Student: The target is a pentatricopeptide repeat-containing protein from Pentapetalae.

Target sequence: MQVSYKIMINIYASAGLCDEVEKLIEAMHRDGPSPDSSTYLSLLQAYTECLKYAEAELTIASMRKMGILPTCAHFNLLLYAFAKGGMTREAERVYKELITTGISPDQACYRTMIRCYFDYGLVEEGISFFEQIKDTAKPDRYIMSAAVHFYKYAGKESEAQSIQDSMNNFGIPFLENLKVGSKMKTL

Starting minibinder: MLSEEDKERVKRKVNALYRYRLKLKNGEDDDDDDDEDVPFYVRVFIDEYNEEFFKKALEFVRSLFQ

Predicted structure:
Amino acid sequence: MQVSYKIMINIYASAGLCDEVEKLIEAMHRDGPSPDSSTYLSLLQAYTECLKYAEAELTIASMRKMGILPTCAHFNLLLYAFAKGGMTREAERVYKELITTGISPDQACYRTMIRCYFDYGLVEEGISFFEQIKDTAKPDRYIMSAAVHFYKYAGKESEAQSIQDSMNNFGIPFLENLKVGSKMKTL
Amino acid sequence: MLSEEDKERVKRKVNALYRYRLKLKNGEDDDDDDDEDVPFYVRVFIDEYNEEFFKKALEFVRSLFQ
Repeated sequence: MQVSYKIMINIYASAGLCDEVEKLIEAMHRDGPSPDSSTYLSLLQAYTECLKYAEAELTIASMRKMGILPTCAHFNLLLYAFAKGGMTREAERVYKELITTGISPDQACYRTMIRCYFDYGLVEEGISFFEQIKDTAKPDRYIMSAAVHFYKYAGKESEAQSIQDSMNNFGIPFLENLKVGSKMKTL
Repeated sequence: MLSEEDKERVKRKVNALYRYRLKLKNGEDDDDDDDEDVPFYVRVFIDEYNEEFFKKALEFVRSLFQ
């Protein structure tokens, strides 16, 4: 029973079927164990797939009320929802909340912020964020490539070249296409 | 139950995640495209989508169309 609920919740959540996930969680409350951290992660995933920002934020609040501490994964889902929706200030707020909660950002967190700045043409913000994290985050291929693009857009060829040289020295191929112009726009 | 559109959406998502998992197991290059069906955040908790999950998820998908 418990395994069946969890598997089905994850299947529906991966597909963004928010109503079905909510129904299963409600049935789980009636007939099974209380939702745990994993259940809230699946619920957040469902809301993120549908860009239901208010519901995603309420999920984090509900976790805290239940005494379940949100993890980096939970914040990443909320962050991804705001970032994909172009709600950059909200994404920045969530990032700051993650930091003030004492959670160390992971590569998914950094990529989500960088992707948001890149997809929405926020070059100066992207540069500022990259420079903020570059010494602690150990940027990967995606993040370094995005930084090169940001610097080139800003006319900072020296900084772009420095990053490309570092990538070449470590055998890291540059990503010419970061999928600019993907169908990530919301409304 | 699920609409036909929702059944297709479940099928598409489960298959995309499964192929991504196989790609990682085979050591294939992760080009890091933020595919709409396999968002980058999935990598953070890909272990939640383990072999047991896919075994049951693929069986469920198959049952939707029988």

All structures and binding effects discussed here are computer predictions, with no laboratory measurement behind them.

The first round makes Tyr49Phe, in a binder loop where the tyrosine hydrogen-bonds to target Gln45. What happens?

Tutor: The edit is predicted to weaken binding greatly, so the starting design remains the parent sequence. Phenylalanine keeps the ring but lacks the hydroxyl, and only grazes target Gln45. In this setting, the hydrogen bond probably helps anchor the loop.

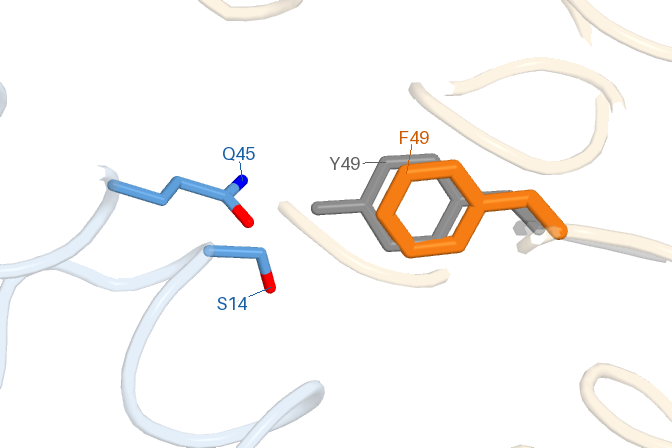
Tyr49Phe beside target Ser14 and Gln45, with the old side chain gray, the new one orange and target residues blue. In every panel, a dashed line is a polar contact in that particular model; the discussion ignores those that don't recur across predictions.

Student: Next is Phe45Thr, in the same loop. The phenylalanine lies against target Leu41, Gln45 and Leu77.

Tutor: Predicted binding weakens, and the edit is dropped. Of those target residues, threonine reaches only Leu77. A short, polar side chain likely leaves this largely hydrophobic patch poorly covered.

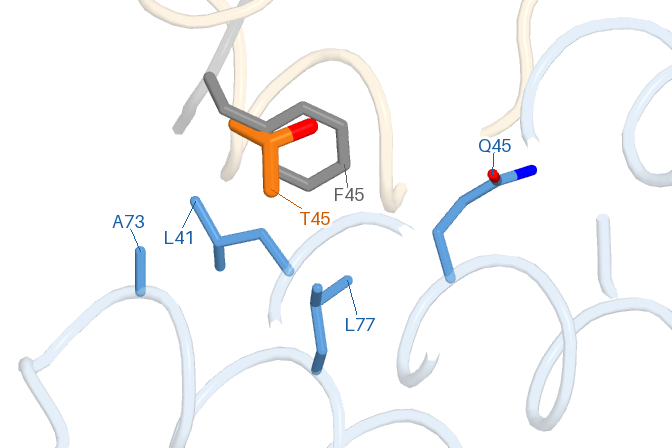
Phe45Thr with target Leu41, Gln45, Ala73 and Leu77.

Student: What about Arg43Lys, in the binder's second helix? The arginine sits near another positive charge, target Arg111.

Tutor: Binding is predicted to stay about the same, and the parent sequence stands. Lysine is also positive and stays near target Arg111, so any repulsion presumably persists.

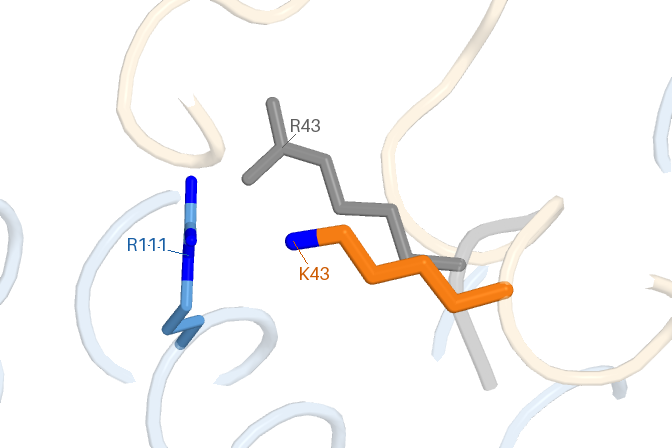
Arg43Lys near target Arg111.

Student: Asp33Ser changes a binder loop residue that rests against target Lys179. Does that matter?

Tutor: It makes little difference to predicted binding and is not kept. Serine only brushes target Arg115 and Val180, while binder Asp34 gains a hydrogen bond to target Tyr80 and a salt bridge to target Lys84. Neighbors in this acidic loop may compensate for one another.

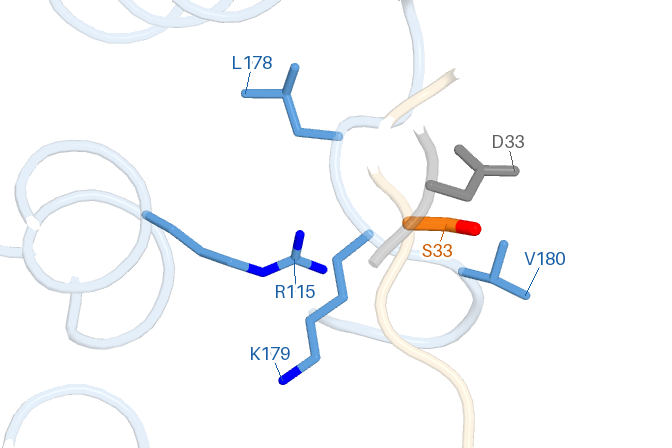
Asp33Ser among target Arg115, Leu178, Lys179 and Val180.

Student: Now Lys13Tyr, in the binder's first helix. The lysine touches target Ser14 and Ala15 and forms a salt bridge with target Glu49.

Tutor: A large loss of binding is predicted, so the lysine stays. The complex is too uncertain to assign contacts to tyrosine. Plausibly, a rigid, neutral ring cannot replace a flexible chain that lies along the surface and ends in a positive charge.

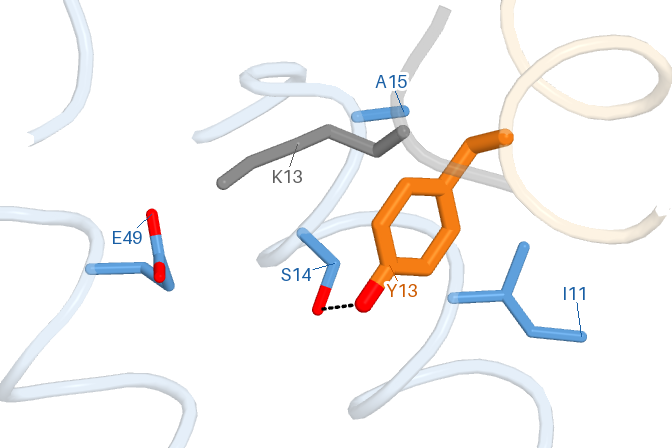
Lys13Tyr with target Ile11, Ser14, Ala15 and Glu49.

Student: And Leu2Tyr, at the start of the binder? The leucine nestles against target Tyr12 and Glu20.

Tutor: This is predicted to weaken binding sharply, and it is discarded. Tyrosine meets target Leu17 instead, and binder Lys13 loses touch with target Ser14 and Ala15. The bulkier ring may unseat the first helix.

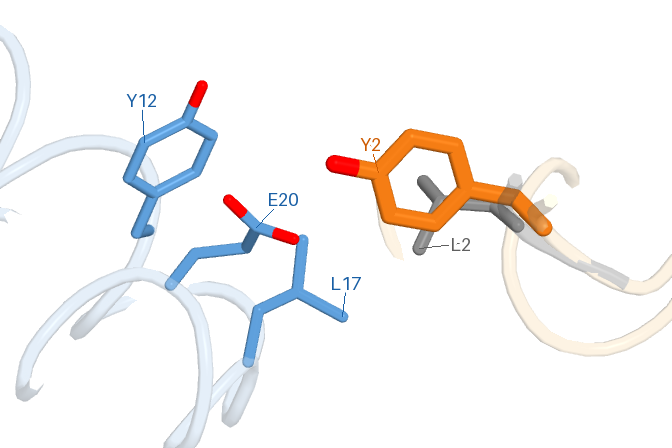
Leu2Tyr near target Tyr12, Leu17 and Glu20, with the old binder laid onto the new pose.

Student: The next round makes Pro39Arg, in the second helix, where the proline contacts target Tyr80.

Tutor: It is predicted to strengthen binding and gives the new parent sequence. The arginine lies near target Lys179, a like charge, which hardly explains the gain. But the binder also settles differently: its Leu2, Val10 and Val14 gain contacts with target Leu17, Tyr12 and Ile11, respectively, while its Lys13 salt bridge and the hydrogen bond from its Tyr49 to target Gln45 disappear. Replacing proline, which constrains a helix's backbone, may permit this new fit.

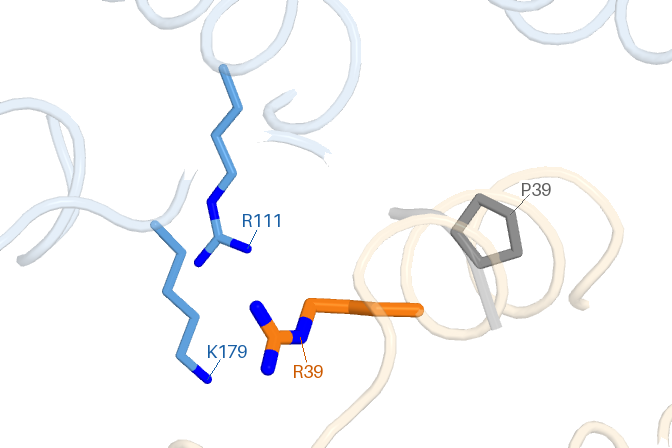
Pro39Arg near target Arg111 and Lys179, with the old binder laid onto the new pose.

Student: Then come Tyr49Phe and Phe60Tyr together. Binder Tyr49 now hydrogen-bonds to target Asn10, and Phe60, in the third helix, touches target Met1, Val3, Met8 and Tyr12.

Tutor: Predicted binding strengthens, and both edits join the parent sequence. Binder Phe49 still leans on target Asn10, without the hydrogen bond. Binder Tyr60 sits against target Met8, Ile11 and Tyr12 and hydrogen-bonds to that tyrosine. The new bond may help, though neither edit can be credited separately. Since Tyr49Phe was costly in the first round, its effect seems to depend on the surrounding sequence and pose.

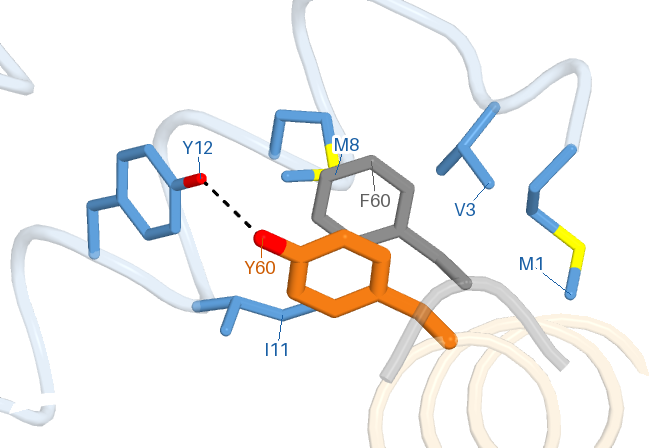
Phe60Tyr with target Met1, Val3, Met8, Ile11 and Tyr12.

Student: How does Glu36Asp fare? This second-helix glutamate forms a salt bridge with target Arg111 and touches target Arg115.

Tutor: Predicted binding is essentially unchanged, so glutamate is retained. The shorter aspartate makes its salt bridge with target Arg115 instead. With both arginines nearby, either acid can apparently find a partner.

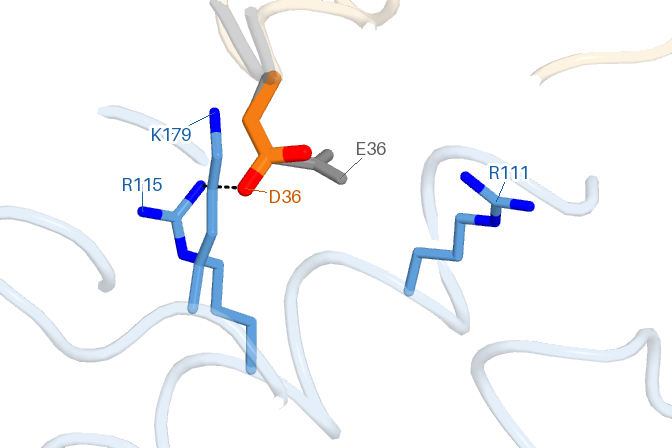
Glu36Asp among target Arg111, Arg115 and Lys179.

Student: Next, Glu48Lys comes with Tyr60Val. The binder's loop glutamate touches target Ser38, and its tyrosine contacts target Met8, Ile11 and Tyr12, hydrogen-bonding to the last.

Tutor: The pair is predicted to weaken binding, and neither is kept. Lysine gains hydrogen bonds to target Asn10, Ser42 and Gln45, while valine keeps target Met8 and Ile11 but loses Tyr12. Losing the ring and its hydroxyl may outweigh the new bonds, although the charge reversal could also contribute.

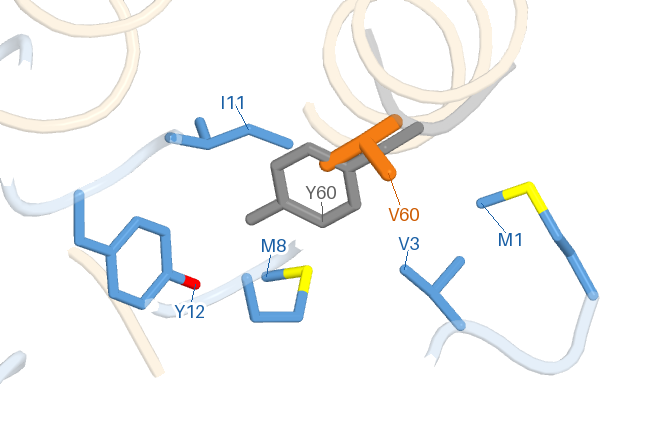
Tyr60Val with target Met1, Val3, Met8, Ile11 and Tyr12.

Student: What of Phe45Met? In the parent sequence, this phenylalanine touches target Leu41, Ser42, Gln45 and Leu77.

Tutor: Methionine is predicted to strengthen binding, so it is carried forward. It covers target Leu41, Gln45 and Leu77, and binder Lys13 regains its salt bridge to target Glu49. Taken with the threonine result, this suggests that the patch needs hydrophobic reach, and that a flexible chain fits it more easily than a ring.

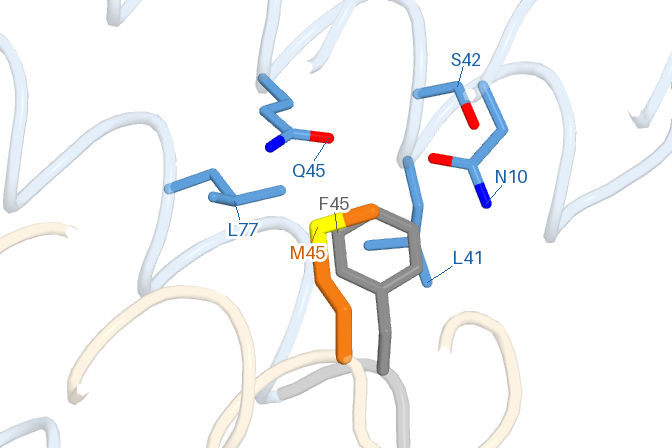
Phe45Met with target Asn10, Leu41, Ser42, Gln45 and Leu77.

Student: Now Glu51Asp and Glu59Ala, both in the third helix. Binder Glu51 has no lasting contact with the target, and Glu59 touches target Met1.

Tutor: Together they leave predicted binding about level, and the parent sequence is unchanged. Neither new residue holds on to the target, so the contact with its Met1 probably contributes little.

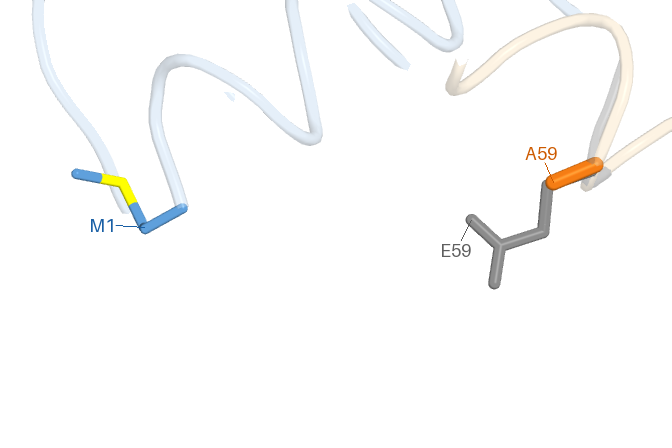
Glu59Ala near target Met1.

Student: And Asp37Trp, in the second helix? The aspartate hydrogen-bonds to target Tyr80 and forms a salt bridge with target Lys84, though it lies near the like-charged target Glu49.

Tutor: Weaker binding is predicted, so aspartate stays. Tryptophan merely skims target Glu49 and Tyr80, and the binder's Lys13 salt bridge goes, as do its backbone hydrogen bonds to target Lys179. The acid's polar partnerships seem worth more than relief from the nearby negative charge.

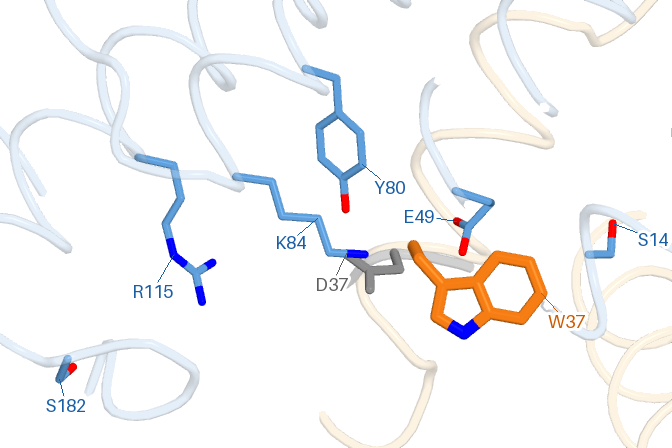
Asp37Trp with target Ser14, Glu49, Tyr80, Lys84, Arg115 and Ser182.

Student: This round pairs Phe40Met with Phe49Met. Binder Phe40, in the second helix, lies against target Asn76, Leu77 and Tyr80, while Phe49 only grazes target Asn10, Ser14 and Gln45.

Tutor: The combination is predicted to weaken binding and is set aside. Binder Met40 keeps target Asn76 and Tyr80 but loses Leu77, and Met49 makes no persistent contact. Either ring may supply a shape that methionine cannot, but the pairing hides which matters.

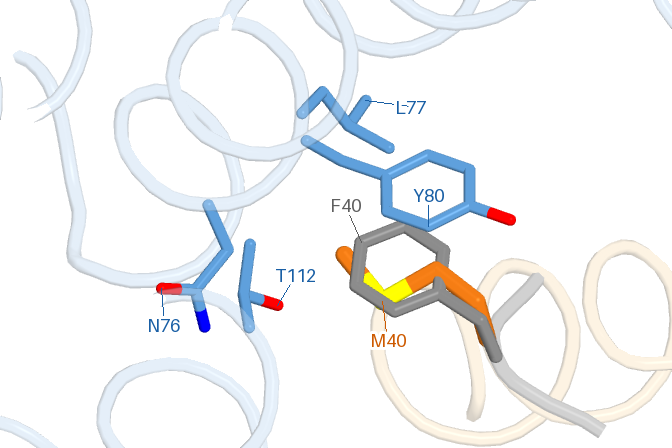
Phe40Met with target Asn76, Leu77, Tyr80 and Thr112.

Student: What about Val10Ile with Val44Phe? Binder Val10, in the first helix, touches target Ala15, and Val44, in the second, touches target Ala73 and Asn76.

Tutor: Predicted binding weakens, and both valines remain. Isoleucine meets target Tyr12 and Leu17 instead, and phenylalanine moves to target Ala108. Binder Leu2 also loses target Glu20. Extra bulk may disturb a close fit, though either edit could be responsible.

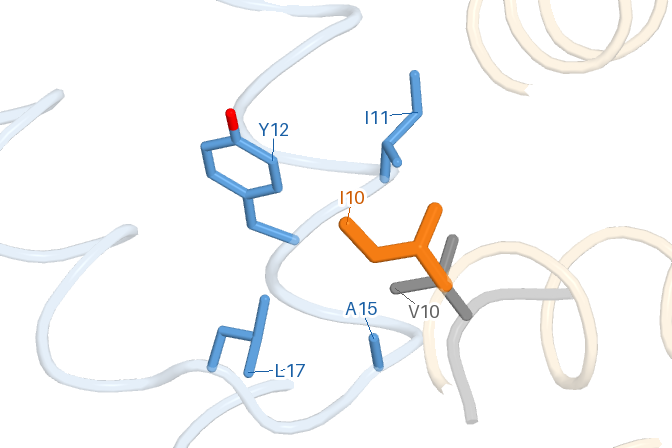
Val10Ile with target Ile11, Tyr12, Ala15 and Leu17.

Student: Which design comes out best overall?

Tutor: The one carrying Pro39Arg, Phe45Met, Tyr49Phe and Phe60Tyr. It is predicted to bind far more strongly than the starting design, with a confidently modelled interface.

Its sequence is: MLSEEDKERVKRKVNALYRYRLKLKNGEDDDDDDDEDVRFYVRVMIDEFNEEFFKKALEYVRSLFQ

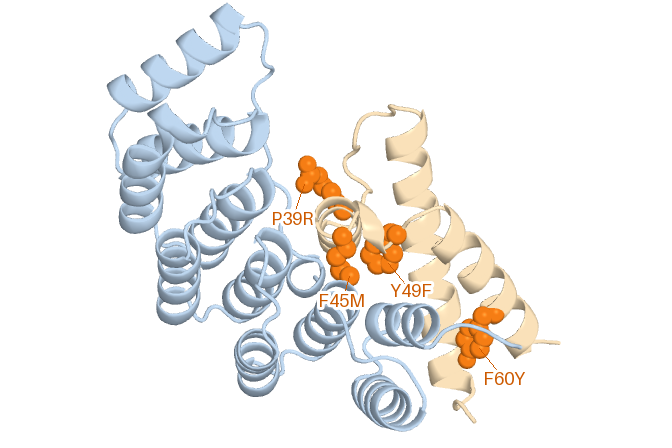
The final complex, with the target pale blue, the binder pale orange and side chains that differ from the start as orange spheres.

Student: So what does this target want from a binder?

Tutor: The predictions favor hydrophobic cover on two patches. Around target Ile7, Met8, Ile11 and Tyr12, binder Phe53, Ala57 and Tyr60 provide it, with the tyrosine adding a hydrogen bond. Around target Leu41, Leu77 and Tyr80, it comes from the rings of binder Phe40 and Tyr41 and the long, flexible Met45. Binder Leu2, Val10 and Val44 add compact nonpolar contacts.

They also favor complementary charges: binder Lys13 for target Glu49, binder Asp37 for target Lys84 and Tyr80, and either acid at binder position 36 for the nearby target arginines. Arginine is preferred to proline at binder position 39, perhaps through the overall fit, while the preference at position 49 depends on context.

They disfavor tyrosine at binder positions 2 and 13, tryptophan at 37 and a short polar residue at 45. Less certainly, because those edits came in pairs, they argue against enlarging the binder's Val10 and Val44 or removing its rings at 40, 49 and 60.